# Reading an antibody interface with Spt4, one mutation at a time

A proline in a loop bounded by two cysteines is the landmark of this site on Spt4, a transcription elongation factor from Thermoprotei. The binder is an antibody Fv. Every structure and binding outcome here is a computational prediction, and none comes from an experiment.

Target: MVRKVPVASSRAFKACKNCRYLVPVHESRCPNCGSSDFVEEWSGMVIILSPERSKVAKALGITKPGRYALQLGPT

Starting antibody: VH: QVQLKQSGPGLVQPSQSLSITCTVSGFSLTSYHVHWVRQSPGKGLEWLGVIFTDGPSLYNTPFTSRLSINKDNSKSQVFFKMNSLQSNDTAIYYCARGDDPGGISWAYWGQGTLVTVSA VL: DILLTQSPVILSVSPGERVSFSCRASQSIFLILHWYQQRTNGSPRLLIKYSSTLASGIPSRFSGSGSGTDFTLSINSVESEDIADYYCQQNESYPFTFGAGTKLELK

Here is the predicted structure of the unmutated complex.
Amino acid sequence: MVRKVPVASSRAFKACKNCRYLVPVHESRCPNCGSSDFVEEWSGMVIILSPERSKVAKALGITKPGRYALQLGPT
Amino acid sequence: QVQLKQSGPGLVQPSQSLSITCTVSGFSLTSYHVHWVRQSPGKGLEWLGVIFTDGPSLYNTPFTSRLSINKDNSKSQVFFKMNSLQSNDTAIYYCARGDDPGGISWAYWGQGTLVTVSA
Amino acid sequence: DILLTQSPVILSVSPGERVSFSCRASQSIFLILHWYQQRTNGSPRLLIKYSSTLASGIPSRFSGSGSGTDFTLSINSVESEDIADYYCQQNESYPFTFGAGTKLELK
Repeated sequence: MVRKVPVASSRAFKACKNCRYLVPVHESRCPNCGSSDFVEEWSGMVIILSPERSKVAKALGITKPGRYALQLGPT
Repeated sequence: QVQLKQSGPGLVQPSQSLSITCTVSGFSLTSYHVHWVRQSPGKGLEWLGVIFTDGPSLYNTPFTSRLSINKDNSKSQVFFKMNSLQSNDTAIYYCARGDDPGGISWAYWGQGTLVTVSA
Repeated sequence: DILLTQSPVILSVSPGERVSFSCRASQSIFLILHWYQQRTNGSPRLLIKYSSTLASGIPSRFSGSGSGTDFTLSINSVESEDIADYYCQQNESYPFTFGAGTKLELK
């Protein structure tokens, strides 16, 4: 499993603490919301295409399309 | 209603500094980031940087040594300053805001400031 | 940096024709692509956000589609007021980047 195009490793990504957006670990600011607050341990990935039609997005307060963490912090 | 108004056009001598003020109305600088974009014949549309609601700025890599973006929340003003201008810095400079807080689809743009760097 | 390649450089059409604009990203940007219109001497105007969502106040003749690396903006019946340059822009990652644009002109 290699992260050259997509890397299926949670260590390649961190989660924005404010909006749950999955961000490469080298970024200092979330490109989705601009927050600088991250957690490196997260679990579960959900892909939101239409936030207004997604029960998961509504439950998690997600309002924009994107790839998001289901759980922030250690499981 | 949301507006972003930029200071007027500038003629800048080579090696001098550019300063543009973006005065905003209809929203708070504590609720929305403000982005800066320029448009030049050589490179087209270029994102230059952003000032975040909490105060810090992030700059596109080529500009980190000479660009400074600051703001005064109480005056609703964002200040763009770029040093050491050369002729290829001739461009129209814009400030822009997203359509929602944290937004990255820029629905609101200033009118643009034409900056000409004389040869 | 993520490169956005727009094609063609110029589209020449007659009023009432359907037209499509292409934007290709150098790597996947999921749905995080926006389309802007810019008329002569105007500021950019947001048309489409997140690949397919119409921005507020934009006529329904505009539509967008695509995900990953291949994106399309369409006008289903071109009007004279649509004469402009069209740009795609990504915010999947910093630095945010734009395509070089496609000029729409009337025959």

Residues are numbered sequentially along each chain, rather than by an antibody convention. Each variant is built on and compared with the template, the best design so far.

## Light-chain Tyr94Lys

Tyr94 in CDR-L3 lies against target Glu27, Arg29, Cys30 and Pro31, and hydrogen-bonds to the Cys30 backbone. With lysine, predicted affinity decreases sharply, and the template stays. No reliable pose emerges, but a flexible, charged side chain probably cannot replace both the ring and its hydroxyl.

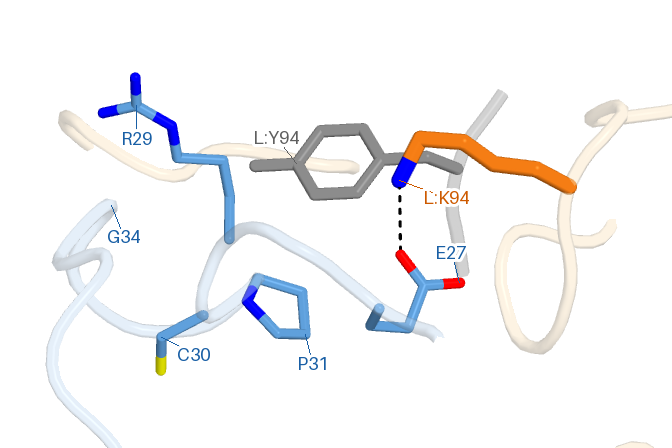
Light-chain Tyr94Lys beside target Glu27, Arg29, Cys30 and Pro31, with the old side chain gray, the new one orange and target residues blue. Each close-up shows one of several predicted models, with close polar atoms joined by dashes; only those that persist from model to model count as bonds in the text.

## Light-chain Ile32Thr

Ile32 in CDR-L1 only grazes target Tyr21 and Pro65. Threonine is predicted to improve binding, and this variant becomes the template. Thr32 still brushes Tyr21. Elsewhere, heavy-chain Asp100 gains a salt bridge to target Lys64, while light-chain Tyr94 loses its packing against target Glu27. The smaller side chain may help indirectly, by letting the loops settle differently.

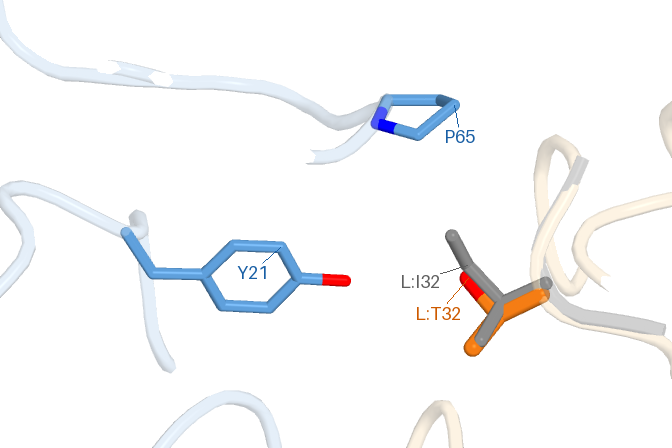
Light-chain Ile32Thr near target Tyr21 and Pro65.

## Light-chain Tyr94Phe

Tyr94 now rests on target Arg29, Cys30 and Pro31, keeping its backbone hydrogen bond. Predicted binding is much weaker with phenylalanine, so the mutation is dropped. The ring still meets Arg29 and Pro31, but both the packing and the bond to Cys30 disappear. Since only a hydroxyl is removed, that group likely anchors the ring.

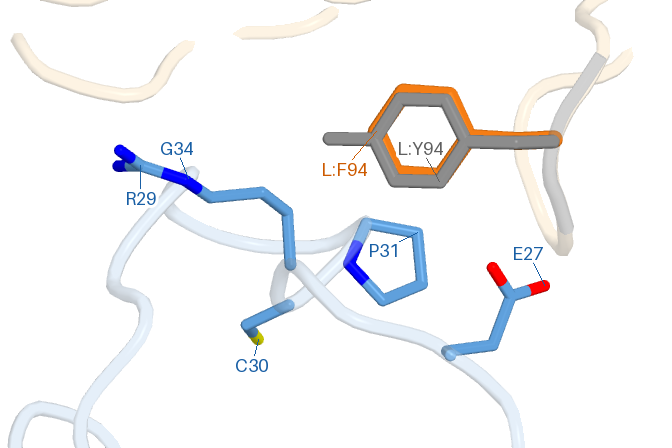
Light-chain Tyr94Phe beside target Arg29, Cys30 and Pro31.

## Heavy-chain Phe52Tyr + light-chain Tyr50Arg

Phe52 in CDR-H2 covers target Arg29 and Gly34, and Tyr50 in CDR-L2 covers target Lys64 and Pro65. The pair is predicted to impair binding severely and is discarded. The pose becomes uncertain. Arginine might be repelled by Lys64, or the added hydroxyl might crowd the loop, but the two effects cannot be separated.

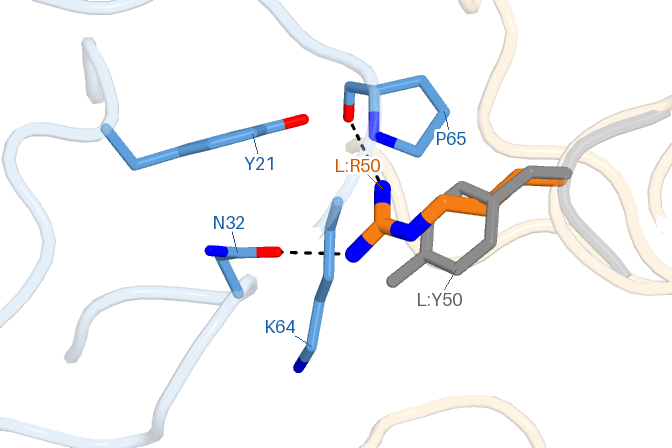
Light-chain Tyr50Arg near target Lys64 and Pro65.

## Light-chain Ser93Thr + Tyr94Phe

Ser93 in CDR-L3 lightly touches target Glu27 and Pro31, next to Tyr94 and its bond to target Cys30. Predicted affinity decreases steeply, leaving the template unchanged. There is no dependable pose to inspect. Tyr94Phe is already very costly alone, so we learn only that threonine does not rescue it.

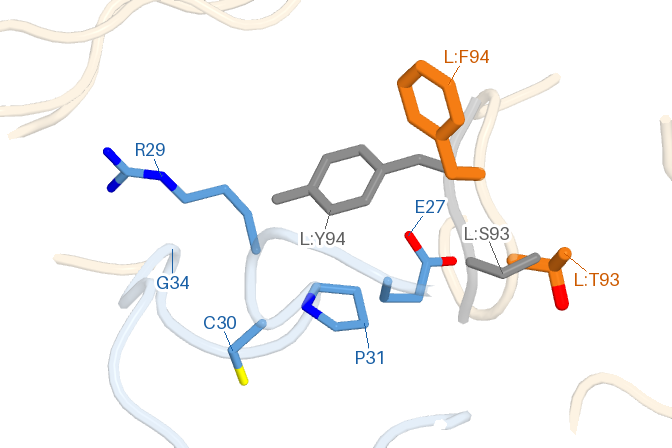
Light-chain Ser93Thr + Tyr94Phe, laid onto the template's pose, near target Glu27, Arg29, Cys30 and Pro31.

## Heavy-chain Pro56Gly + light-chain Asn91Ser

Pro56 in CDR-H2 skims target Arg29, and Asn91 in CDR-L3 skims target Pro31. Predicted affinity increases, and both mutations enter the template. The new residues remain marginal contacts, while the backbone of heavy-chain Gly102 picks up a hydrogen bond to target Lys64. Extra flexibility or room may explain the gain, though neither mutation can be credited alone.

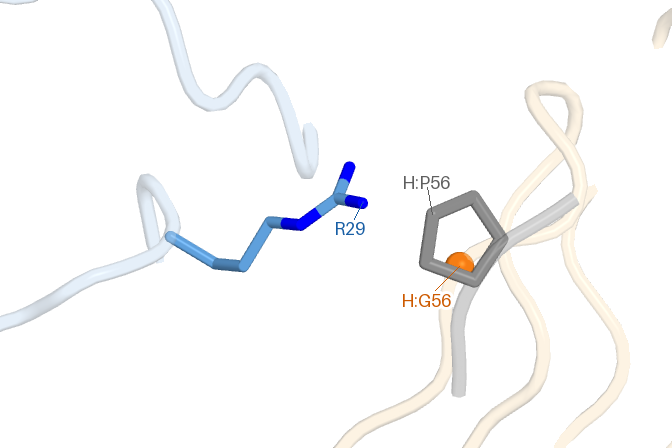
Heavy-chain Pro56Gly near target Arg29.

## Heavy-chain Asp54Arg

Asp54 in CDR-H2 forms a salt bridge with target Arg29. Reversing its charge makes predicted binding far weaker, and aspartate stays. The variant has no trustworthy pose, plausibly because an attractive pair becomes two facing positive charges.

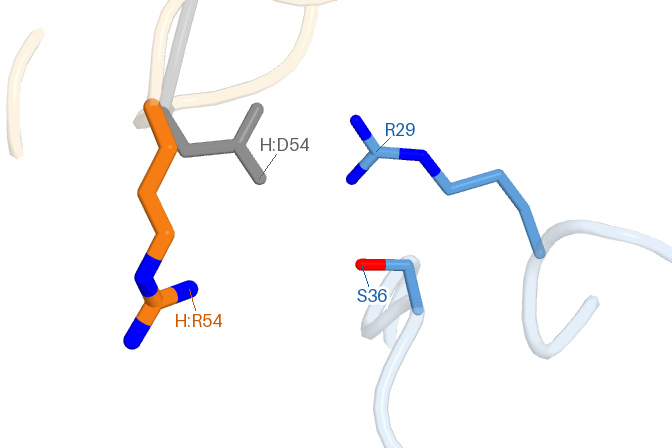
Heavy-chain Asp54Arg, laid onto the template's pose, near target Arg29 and Ser36.

## Heavy-chain Ser57Thr

Ser57 in CDR-H2 has no lasting contact with the target. Predicted affinity is essentially unchanged, and the template keeps serine. Threonine makes no steady contact either, so its extra methyl group presumably has little to act on.

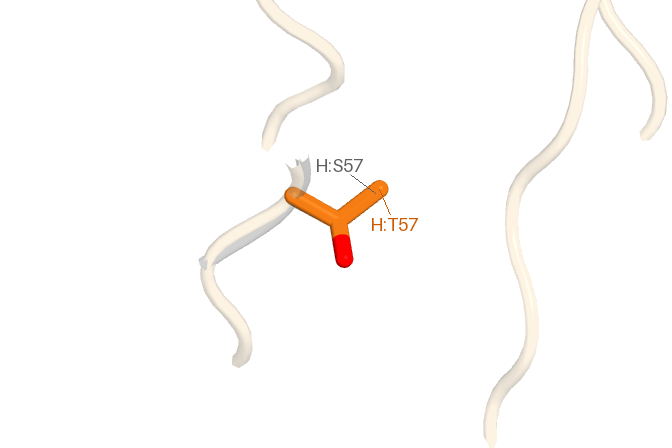
Heavy-chain Ser57Thr, with no target residue close enough to draw.

## Heavy-chain Gly102Pro

Gly102 in CDR-H3 hydrogen-bonds through its backbone to target Lys64. Proline leaves predicted binding about the same and is not adopted. It packs against target Cys33, but the hydrogen bond goes, as does the contact of heavy-chain Ile104 with target Pro31. Gains and losses may roughly cancel.

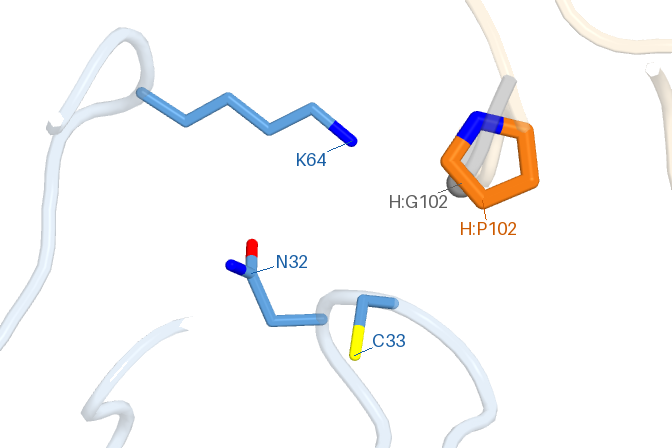
Heavy-chain Gly102Pro near target Asn32, Cys33 and Lys64.

## Heavy-chain Ile104Ala

Ile104 in CDR-H3 leans on target Pro31. Predicted binding is stronger with alanine, which joins the template. Ala104 has no steady target contact, and heavy-chain Gly102 loses its bond to target Lys64. However, heavy-chain Asp100 now packs against Lys64, and light-chain Glu92 against target Tyr21. Removing bulk may let these neighbors seat better, so an existing contact is not always worth keeping.

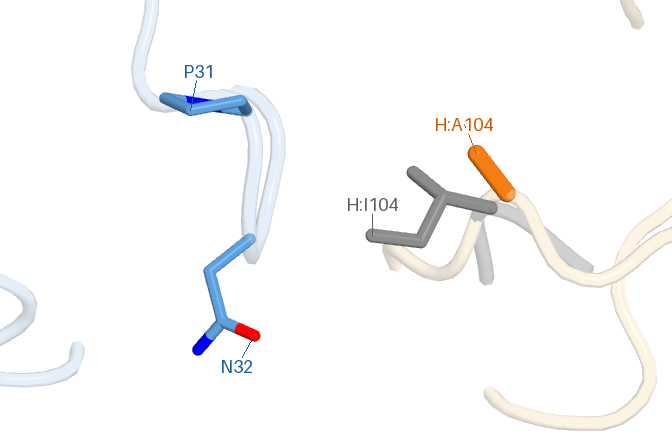
Heavy-chain Ile104Ala near target Pro31 and Asn32.

## Heavy-chain Thr53Ser

Thr53 in CDR-H2 does not consistently reach the target. Predicted affinity holds level, so threonine remains. Serine also stays out of contact, and new packing between heavy-chain His33 and target Gly34 apparently adds little.

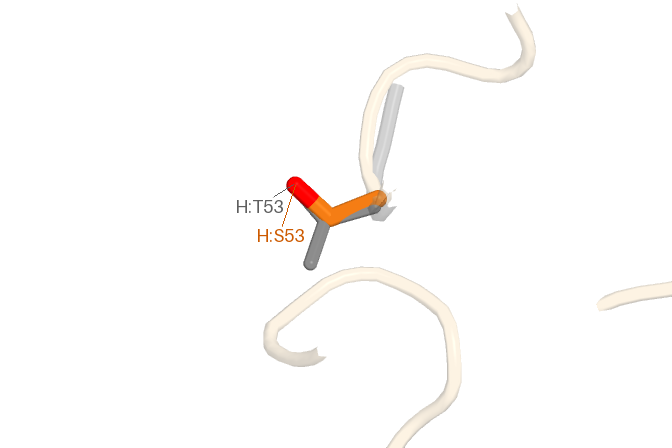
Heavy-chain Thr53Ser, with no target residue near enough to show.

## Heavy-chain Gly102Ile

In the current template, Gly102 brushes the target from Pro31 through Gly34, and at Lys64. Isoleucine is predicted to impair binding greatly and is rejected. It packs on Cys33 and Lys64 and makes a backbone hydrogen bond to Lys64, while light-chain Glu92 loses its packing on target Tyr21. These contacts do not explain so large a drop. A branched side chain may strain a loop that tolerated compact proline, albeit in an earlier template.

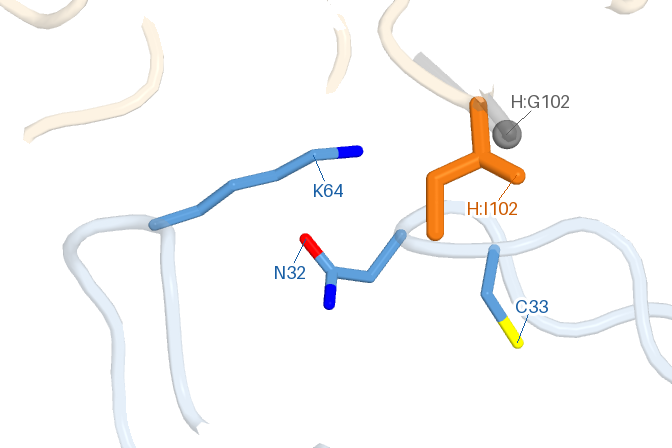
Heavy-chain Gly102Ile near target Asn32, Cys33 and Lys64.

## Heavy-chain Asp100Gln + light-chain Ser93His

Asp100 in CDR-H3 packs and forms a salt bridge with target Lys64, while Ser93 now hydrogen-bonds to target Glu27. Predicted binding hardly changes, and neither mutation is kept. Gln100 still packs on Lys64 but trades the salt bridge for a hydrogen bond to the target Thr63 backbone. His93 only grazes target Pro24 and Glu27. Heavy-chain Pro101 gains a backbone bond to Lys64, and light-chain Leu31 slips off target Pro65. The new polar contacts may offset the losses.

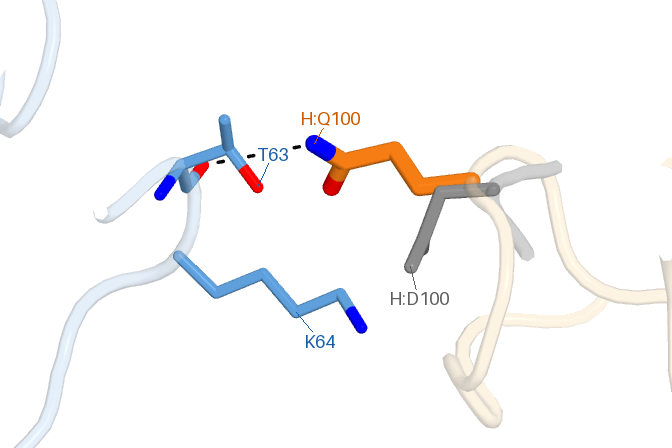
Heavy-chain Asp100Gln near target Thr63 and Lys64.

## Heavy-chain His33Asn + Phe52Leu

His33 in CDR-H1 hydrogen-bonds to the target Cys33 backbone, and Phe52 lies over target Arg29 and Gly34. Predicted affinity decreases greatly, so the template stands. Asn33 loses the bond and Leu52 packs only on Arg29, which heavy-chain Leu58 now also contacts. The smaller residues probably grip this loop less well, though their separate shares are unknown.

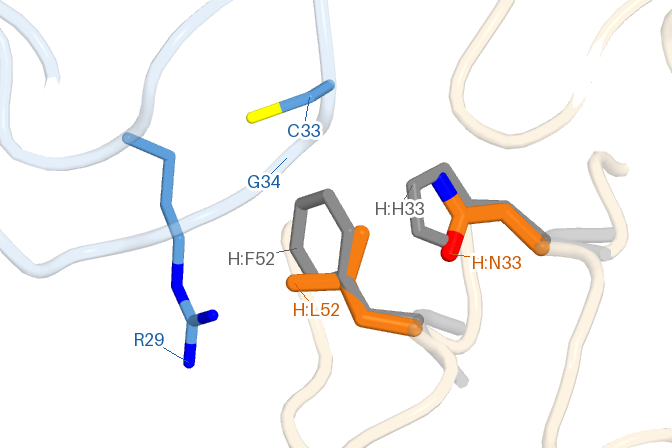
Heavy-chain His33Asn + Phe52Leu near target Arg29, Cys33 and Gly34.

## Light-chain Leu31Asn

Leu31 in CDR-L1 sits against target Leu49 and Pro65. Predicted binding is much weaker with asparagine, and leucine is retained. Asn31 keeps the Pro65 contact but exchanges packing on Leu49 for a bond to its backbone. Heavy-chain Asp100 and light-chain Glu92 also lose their packing on target Lys64 and Tyr21, respectively. A polar amide seems a poor substitute on this hydrophobic patch.

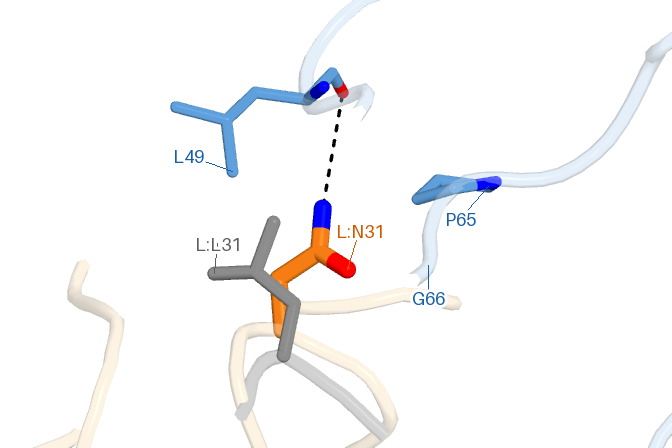
Light-chain Leu31Asn near target Leu49, Pro65 and Gly66.

## The resulting antibody

The best design carries heavy-chain Pro56Gly + Ile104Ala and light-chain Ile32Thr + Asn91Ser. Its predicted binding is far stronger than that of the starting antibody, and its interface is modelled with confidence.

Final antibody: VH: QVQLKQSGPGLVQPSQSLSITCTVSGFSLTSYHVHWVRQSPGKGLEWLGVIFTDGGSLYNTPFTSRLSINKDNSKSQVFFKMNSLQSNDTAIYYCARGDDPGGASWAYWGQGTLVTVSA VL: DILLTQSPVILSVSPGERVSFSCRASQSIFLTLHWYQQRTNGSPRLLIKYSSTLASGIPSRFSGSGSGTDFTLSINSVESEDIADYYCQQSESYPFTFGAGTKLELK

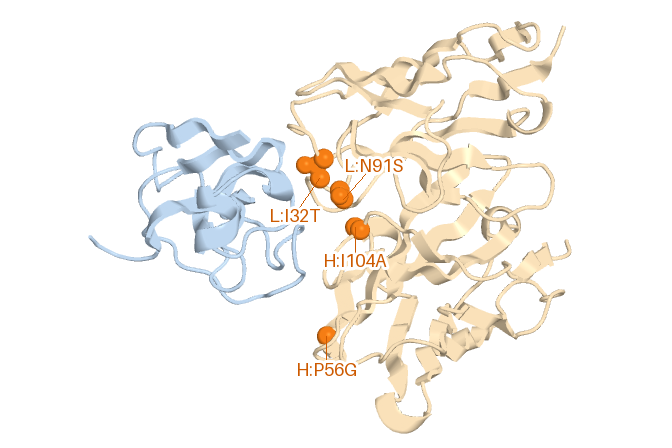
The final complex, with the target pale blue, the antibody pale orange and side chains that differ from the start as orange spheres.

## What Spt4 wants from a binder

On the target's Arg29 to Gly34 loop, the predictions favor light-chain Tyr94 with its hydroxyl and an acidic residue at heavy-chain 54. They also favor keeping heavy-chain His33 and Phe52 together.

On the target's Ile47, Leu49 and Pro65 surface, they favor hydrophobic cover from light-chain Leu31, with Phe30 and Tyr50 alongside. Heavy-chain Asp100 pairs with target Lys64, although glutamine is tolerated in one combination. Light-chain Glu92 engages target Tyr21 and Arg67, and light-chain Phe96 covers target Pro31, but neither is mutated here.

Around these contacts, the predictions favor smaller residues, as at light-chain 32 and heavy-chain 104. They disfavor a positive charge facing target Arg29, a polar replacement against target Leu49, and branched bulk at heavy-chain 102, even when a mutation adds new contacts.